The target is a reverse transcriptase zinc-binding domain-containing protein from carrot, Daucus carota subsp. sativus, and the sequence used here may be just one domain of it.

Target sequence: MPKCAFFFWLAIKNRLLTKDKMRLFEMQVDPRCVLCNGGLESSHHLFSNCPFFAALRAESPVQFNADWDLCRTGAFFIGNTSRIKKRIGGLFIAVAIYHTWKERNFRIHNVGKHNSPSRVLLRVKEMVRERLFSCNSFKRMAANHPGIIPLLY

The starting design is a minibinder of 71 residues in four helices: DELDEFVKNQVEKALGDTGDPREAIRIILKALKAEGLLDLSDEEIDKMADEIAKEDPDAVKELRKFFDFIQ

The site is mostly helical. Near the target's N-terminus lie the aromatic Phe6, Phe7, Phe8 and Trp9, flanked by the basic Lys3, Lys13 and Arg15. Later helices add Leu91, Ala94, Tyr98, Trp101 and Lys102. All structures and binding outcomes here come from a structure prediction model, and none has been measured in an assay. Each mutant is made from, and compared with, the best design so far, called the parent.

We begin with binder Leu32 to Thr, and predicted affinity falls. Leu32, in helix 2, rests against target Phe6 and Phe7, whereas the mutant cannot be placed on the target with confidence. Threonine is shorter and carries a hydroxyl, so it probably covers these rings poorly.

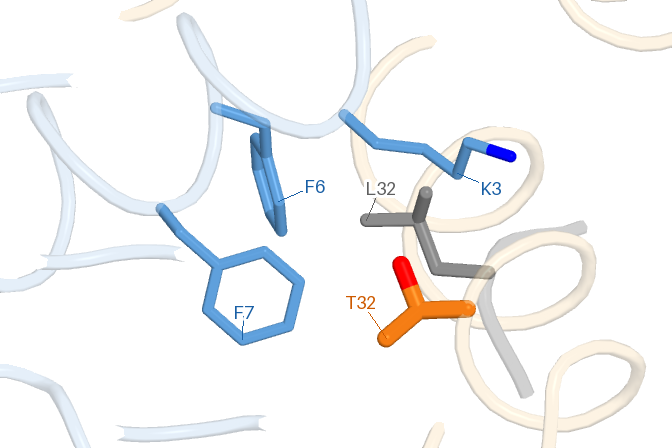
Leu32 to Thr beside target Lys3, Phe6 and Phe7, with the old side chain in gray, the new one in orange and target residues in blue. Throughout, dashed lines are the polar contacts of just the one model drawn; some don't hold up in repeat predictions, and the text doesn't count them.

Changing Ala59 to Glu also lowers predicted affinity. The alanine, in helix 4, lies against target Trp9, and with glutamate the model finds no reliable arrangement. Basic target residues are nearby, but a spot that suits a methyl group may have no room for a larger, charged side chain.

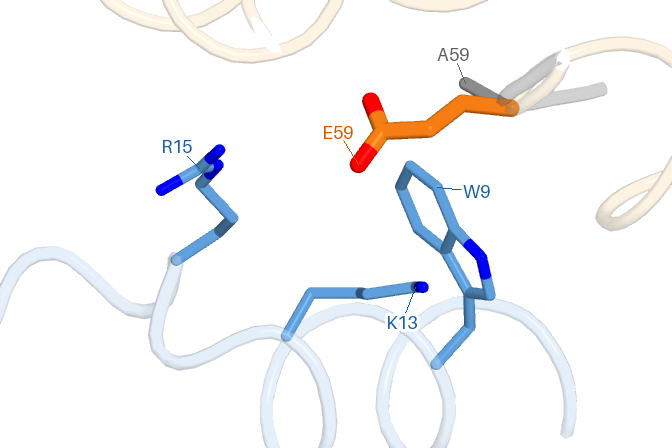
Ala59 to Glu with target Trp9, Lys13 and Arg15.

With Phe67 changed to Ala, predicted affinity rises. The phenylalanine in helix 4 meets target Pro2 and Ala5, while alanine only grazes Ala5 and Phe6. The surrounding contacts shift: binder Leu29 and Leu38 reach target Leu10, and Leu29 leaves target Phe6. Binder Asp4 loses its salt bridge to target Lys3. Removing the ring plausibly lets the binder settle more comfortably, and this mutant becomes the parent.

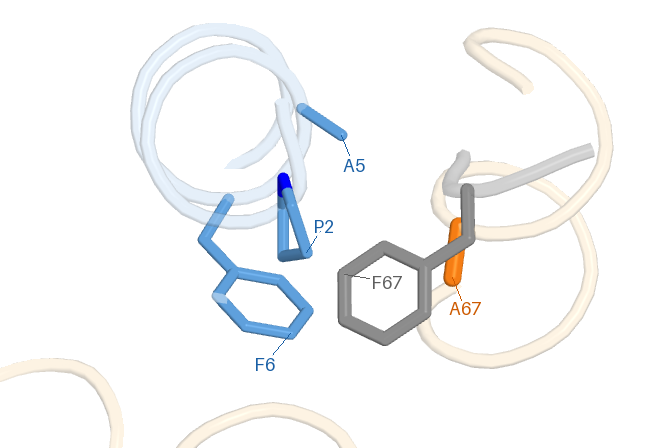
Phe67 to Ala with target Pro2, Ala5 and Phe6.

The next mutant pairs Ile28 to Val with Ile70 to Phe, and predicted affinity rises again. Valine keeps helix 2 in contact with target Phe6. In helix 4, Phe70 retains the isoleucine's contacts with target Ala5, Phe8 and Leu91, adds Met1 and Ala94, and makes a backbone hydrogen bond to Arg131. Fuller coverage of this nonpolar patch may help, although the changes are not tested apart. Both are kept.

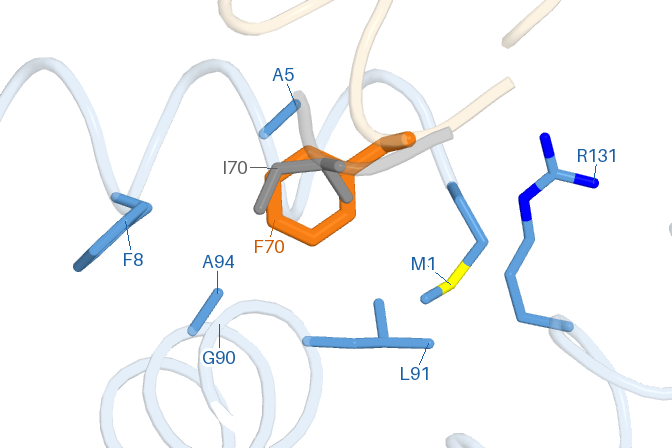
Ile70 to Phe among target Met1, Ala5, Phe8, Leu91, Ala94 and Arg131.

Combining Glu35 to Gln, Glu51 to Leu and Phe66 to Arg makes predicted affinity fall sharply. In the parent, Glu35 forms a salt bridge with target Lys3 and Glu51 with target Arg15, while Phe66 sits against target Phe8, Trp9 and Ile12. The mutant has no dependable placement. It removes acids from a basic surface and puts a charge in a nonpolar patch, and either could be responsible.

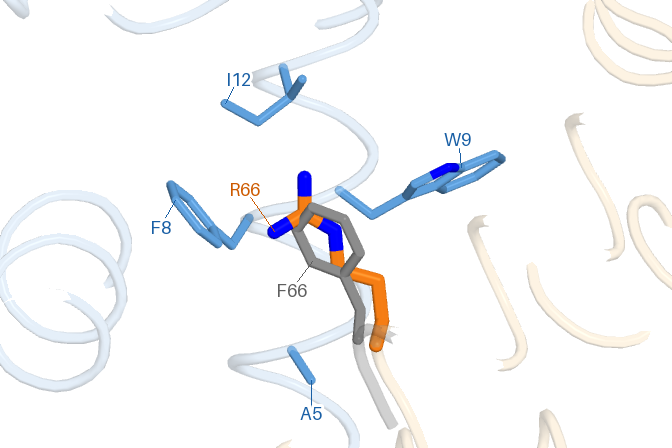
Phe66 to Arg, laid onto the parent's pose, with target Ala5, Phe8, Trp9 and Ile12.

Val7 to Asn together with Phe66 to Arg gives another large fall in predicted affinity. Val7, in helix 1, only brushes target Phe6, and once more the complex is not confidently modelled. Arg66 is common to this mutant and the previous one, which makes it the likelier cause, though it never appears alone.

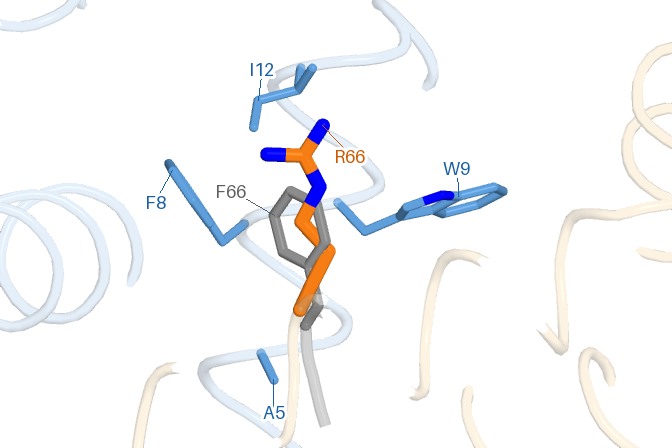
Phe66 to Arg near target Ala5, Phe8, Trp9 and Ile12.

For Lys65 to Ala with Phe66 to Leu, predicted affinity falls. Neither side chain at position 65 makes a lasting contact with the target. Leu66 still meets target Phe8 and Trp9 but no longer reaches Ile12. That lost coverage may matter in this parent, or the cost may come indirectly from position 65.

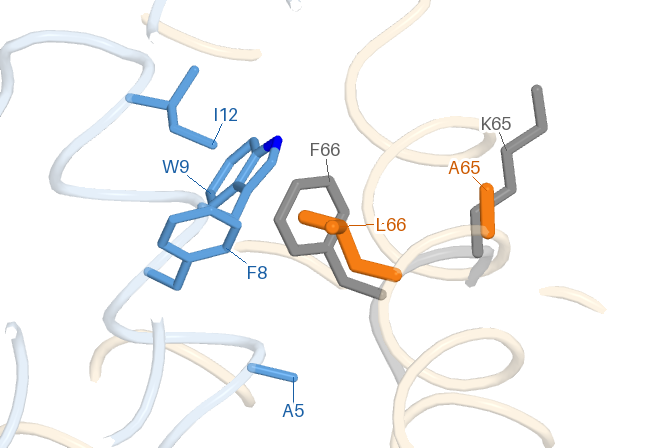
Phe66 to Leu and Lys65 to Ala, with target Ala5, Phe8, Trp9 and Ile12.

Predicted affinity rises when Glu35 becomes Asp and Leu63 becomes Met. Asp35, in helix 2, keeps the salt bridge to target Lys3, adds one to Lys102 and accepts a hydrogen bond from Tyr98. Met63, in helix 4, covers target Phe6 and Trp9 as leucine does. Binder Asp56 and Ala59 also come against Trp9, while binder Glu51 loses its bridge to target Arg15. The shorter acid seems well placed among its partners, but methionine may share the credit. Both changes pass into the parent.

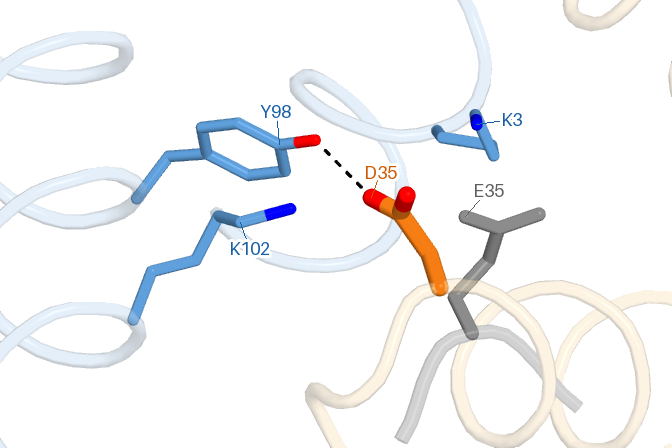
Glu35 to Asp with target Lys3, Tyr98 and Lys102.

A mutant carrying Met48 to Ile and Ala67 to Lys shows a steep fall in predicted affinity. Met48, in helix 3, lightly touches target Leu10 and Arg15, and isoleucine lies against Arg15. Lys67 meets target Phe6, as the alanine does. Elsewhere, binder Asp35 loses its bridge to target Lys102, and binder Asp56 and Ala59 leave target Trp9. Bulk at position 67 may disturb the fit, which would agree with the earlier gain from alanine, but Ile48 cannot be excluded.

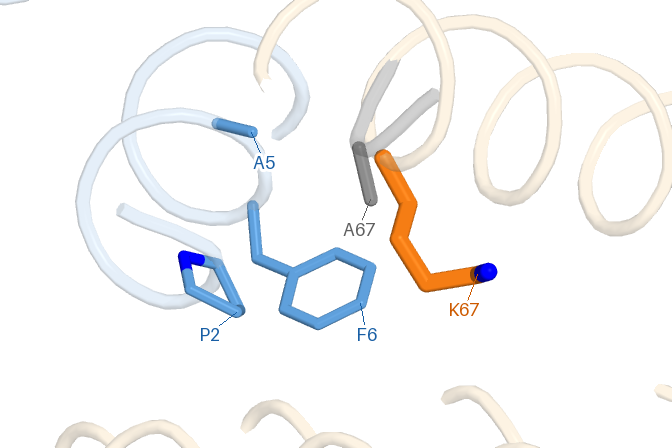
Ala67 to Lys with target Pro2, Ala5 and Phe6.

Changing Met48 to Glu and returning Met63 to Leu lowers predicted affinity. Glu48 gains a salt bridge with target Arg15, and Leu63 still meets target Phe6 and Trp9. However, binder Leu32 loses target Phe6, binder Asp35 loses its bridge to target Lys102, and binder Asp56 leaves target Trp9. The new charge pair apparently does not make up for these losses.

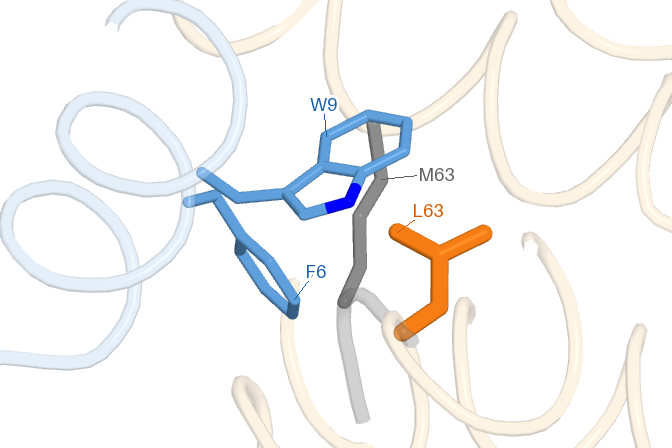
Met63 to Leu with target Phe6 and Trp9.

With Asp4 to Gly alone, predicted affinity falls. Asp4, in helix 1, hydrogen bonds to the backbone of target Met1 and lies against Pro2 and Lys3. Glycine loses the bond and only skims those residues. It also favors helices poorly, so both the contact and the helix may suffer.

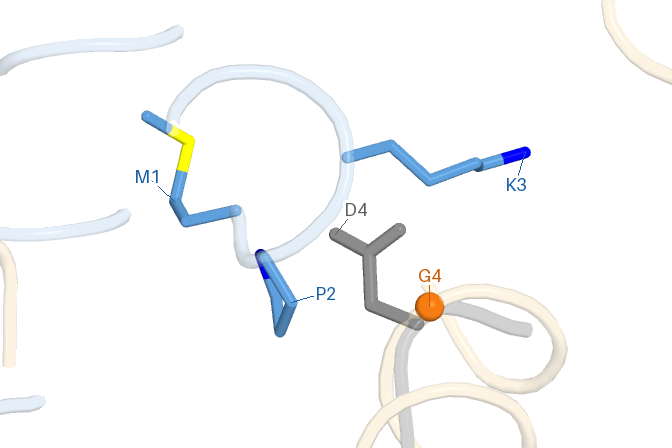
Asp4 to Gly with target Met1, Pro2 and Lys3.

Ile52 to Gly makes predicted affinity fall a long way. The isoleucine extends from helix 3 to target Trp9 and Arg15, and without it the binder has no trustworthy placement. Glycine probably leaves a gap beside the tryptophan and loosens the helix as well.

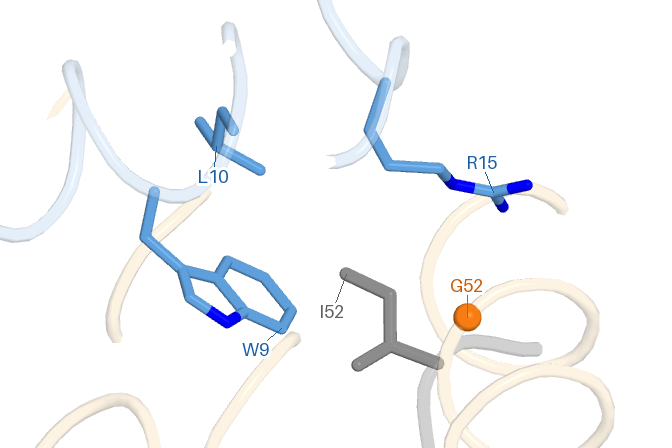
Ile52 to Gly with target Trp9, Leu10 and Arg15.

Now take Asp20 to Ser, Asp56 to Tyr and Arg64 to Leu together: predicted affinity rises. Loop position 20 stays clear of the target. Asp56, in the loop before helix 4, touches target Trp9 and pairs with Arg15, whereas tyrosine lies against Trp9 and Lys13. Binder Glu51 regains its bridge to Arg15. Leu64 reaches target Phe6, where the arginine has no steady contact. More nonpolar surface against the target's rings is a reasonable explanation, though no change is isolated. All three are carried forward.

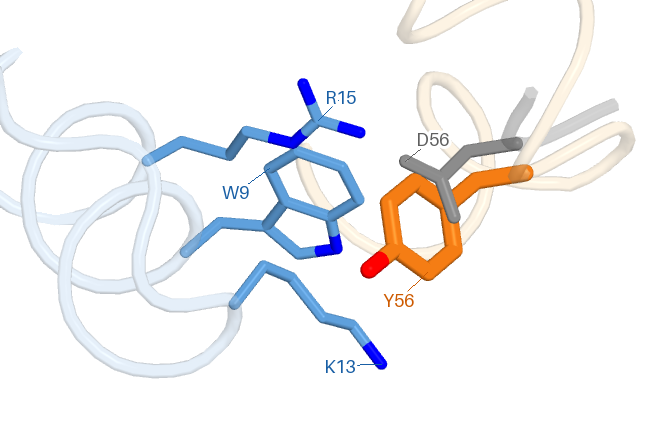
Asp56 to Tyr with target Trp9, Lys13 and Arg15.

Predicted affinity drops steeply for Tyr56 to Val with Phe70 to Leu. In the parent, Tyr56 covers target Trp9 and Lys13, and Phe70 covers target Ala5, Phe8, Leu91 and Ala94. The model cannot place the mutant reliably. Short, branched valine may be a poor substitute for tyrosine, but this pair alone cannot tell us which change is at fault.

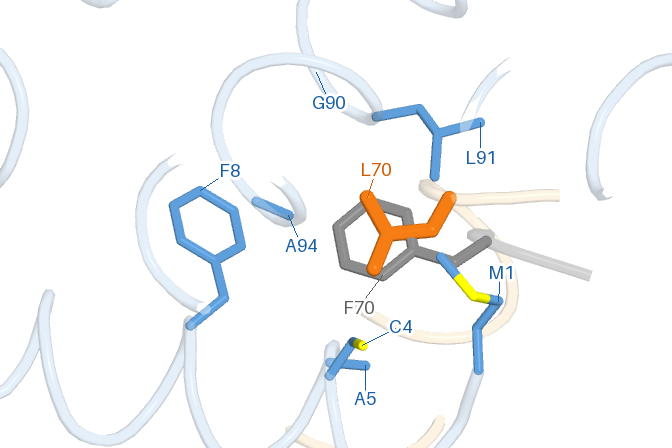
Phe70 to Leu among target Met1, Ala5, Phe8, Gly90, Leu91 and Ala94.

The combination of Glu51 to Pro, Glu55 to Asp and Met63 to Ser brings a large fall in predicted affinity. Both glutamates reach from helix 3 to target Arg15, and Met63 covers target Phe6 and Trp9. No convincing complex emerges for the mutant. Proline can break a helix, aspartate has less reach, and serine offers little nonpolar surface, so any of them could contribute.

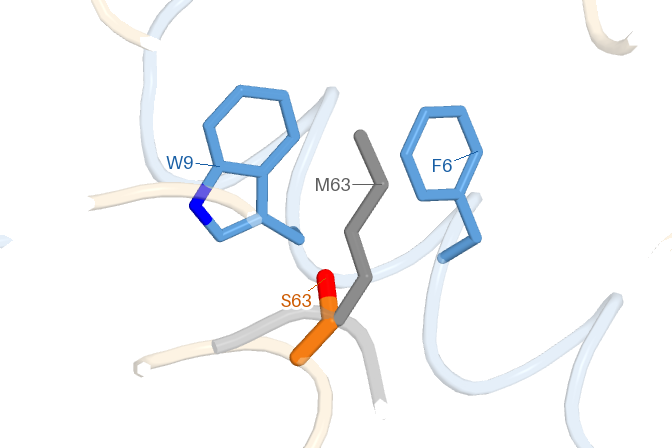
Met63 to Ser with target Phe6 and Trp9.

When Val11 becomes Leu and Phe70 becomes Glu, predicted affinity falls. Val11, in helix 1, touches target Phe6, but leucine makes no stable contact. Glu70 gives up the whole patch of target Ala5, Phe8, Leu91 and Ala94. A carboxylate is costly to bury there, which probably accounts for part of the fall.

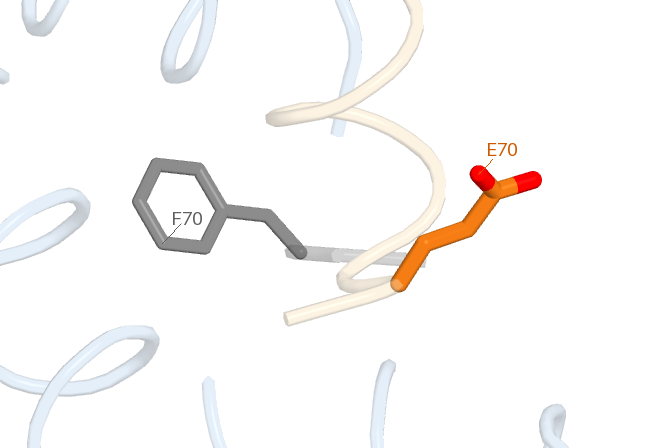
Phe70 to Glu, with the parent laid onto the new pose and no target residue near enough to draw.

Lys8 to Leu with Leu37 to Asn likewise lowers predicted affinity. Binder Lys8, in helix 1, lies against target Pro2, while leucine only grazes target Phe6. Leu37, in the loop after helix 2, nestles among target Phe7, Tyr98, Trp101 and Lys102. Asparagine keeps these neighbors and hydrogen bonds to the Tyr98 backbone, but the backbone bond to target Asn105 is lost. An amide may suit this aromatic pocket less well, and the loss at Pro2 may also count.

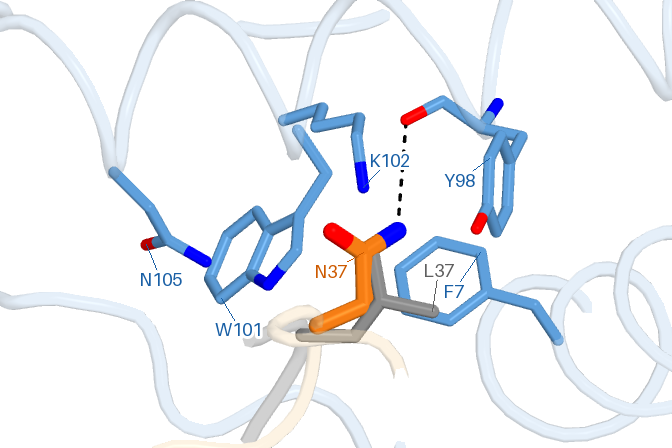
Leu37 to Asn with target Phe7, Tyr98, Trp101, Lys102 and Asn105.

With Ala31 to His, Phe66 to Leu and Phe70 to Leu, predicted affinity rises, and the mutant becomes the parent. His31, in helix 2, only brushes target Lys3, as alanine does. Leu66 keeps target Phe8 and Trp9 but drops Ala5, and Leu70 keeps target Ala5, Leu91 and Ala94 but drops Phe8. These contacts do not explain the gain. Each leucine has appeared in a mutant with lower predicted affinity, so its value seems to depend on the accompanying changes.

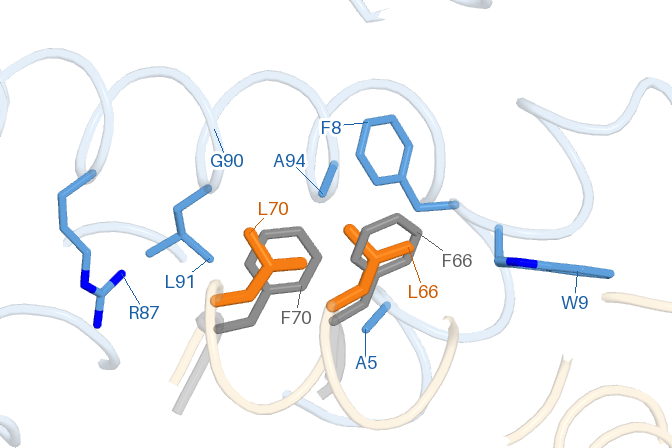
Phe70 to Leu and Phe66 to Leu with target Ala5, Phe8, Trp9, Leu91 and Ala94.

This mutant is the best design overall, with a confidently modelled interface and a predicted affinity far above that of the start. It differs from the start by Ser20, Val28, His31, Asp35, Tyr56, Met63, Leu64, Leu66, Ala67 and Leu70.

Final sequence: DELDEFVKNQVEKALGDTGSPREAIRIVLKHLKADGLLDLSDEEIDKMADEIAKEYPDAVKEMLKLADFLQ

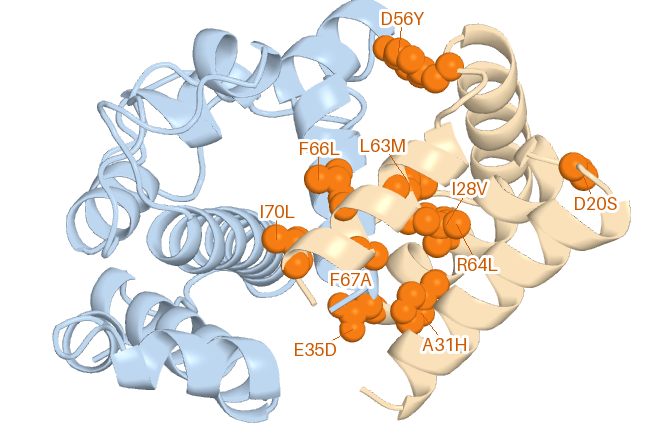
The whole final complex, with the target in pale blue, the binder in pale orange and side chains that differ from the start as orange spheres.

The predictions favor a binder that covers the target's aromatic residues with nonpolar side chains. Binder Val28, Leu32 and Met63 cover target Phe6, and binder Ile52, Tyr56, Ala59, Met63 and Leu66 surround target Trp9. Binder Leu37 occupies the pocket of target Phe7, Tyr98 and Trp101. Position 70 needs a hydrophobic side chain for target Ala5, Leu91 and Ala94. At both 66 and 70, phenylalanine or leucine can serve, depending on the rest of the design. Positions 59 and 67 do best with alanine among the residues tried.

Around this core, the predictions favor acids facing the target's basic residues: binder Asp35 with target Lys3 and Lys102, binder Glu51 and Glu55 with target Arg15, and binder Glu62 with target Lys13. Binder Asp4 holds the backbone at the target's N-terminus.

The predictions count against glycine at 4 or 52, threonine at 32, glutamate at 59 and phenylalanine at 67. Less certainly, because these changes come in combinations, they also argue against polar side chains at 37 or 63, charges at 66, 67 or 70, valine at 56 and proline in helix 3.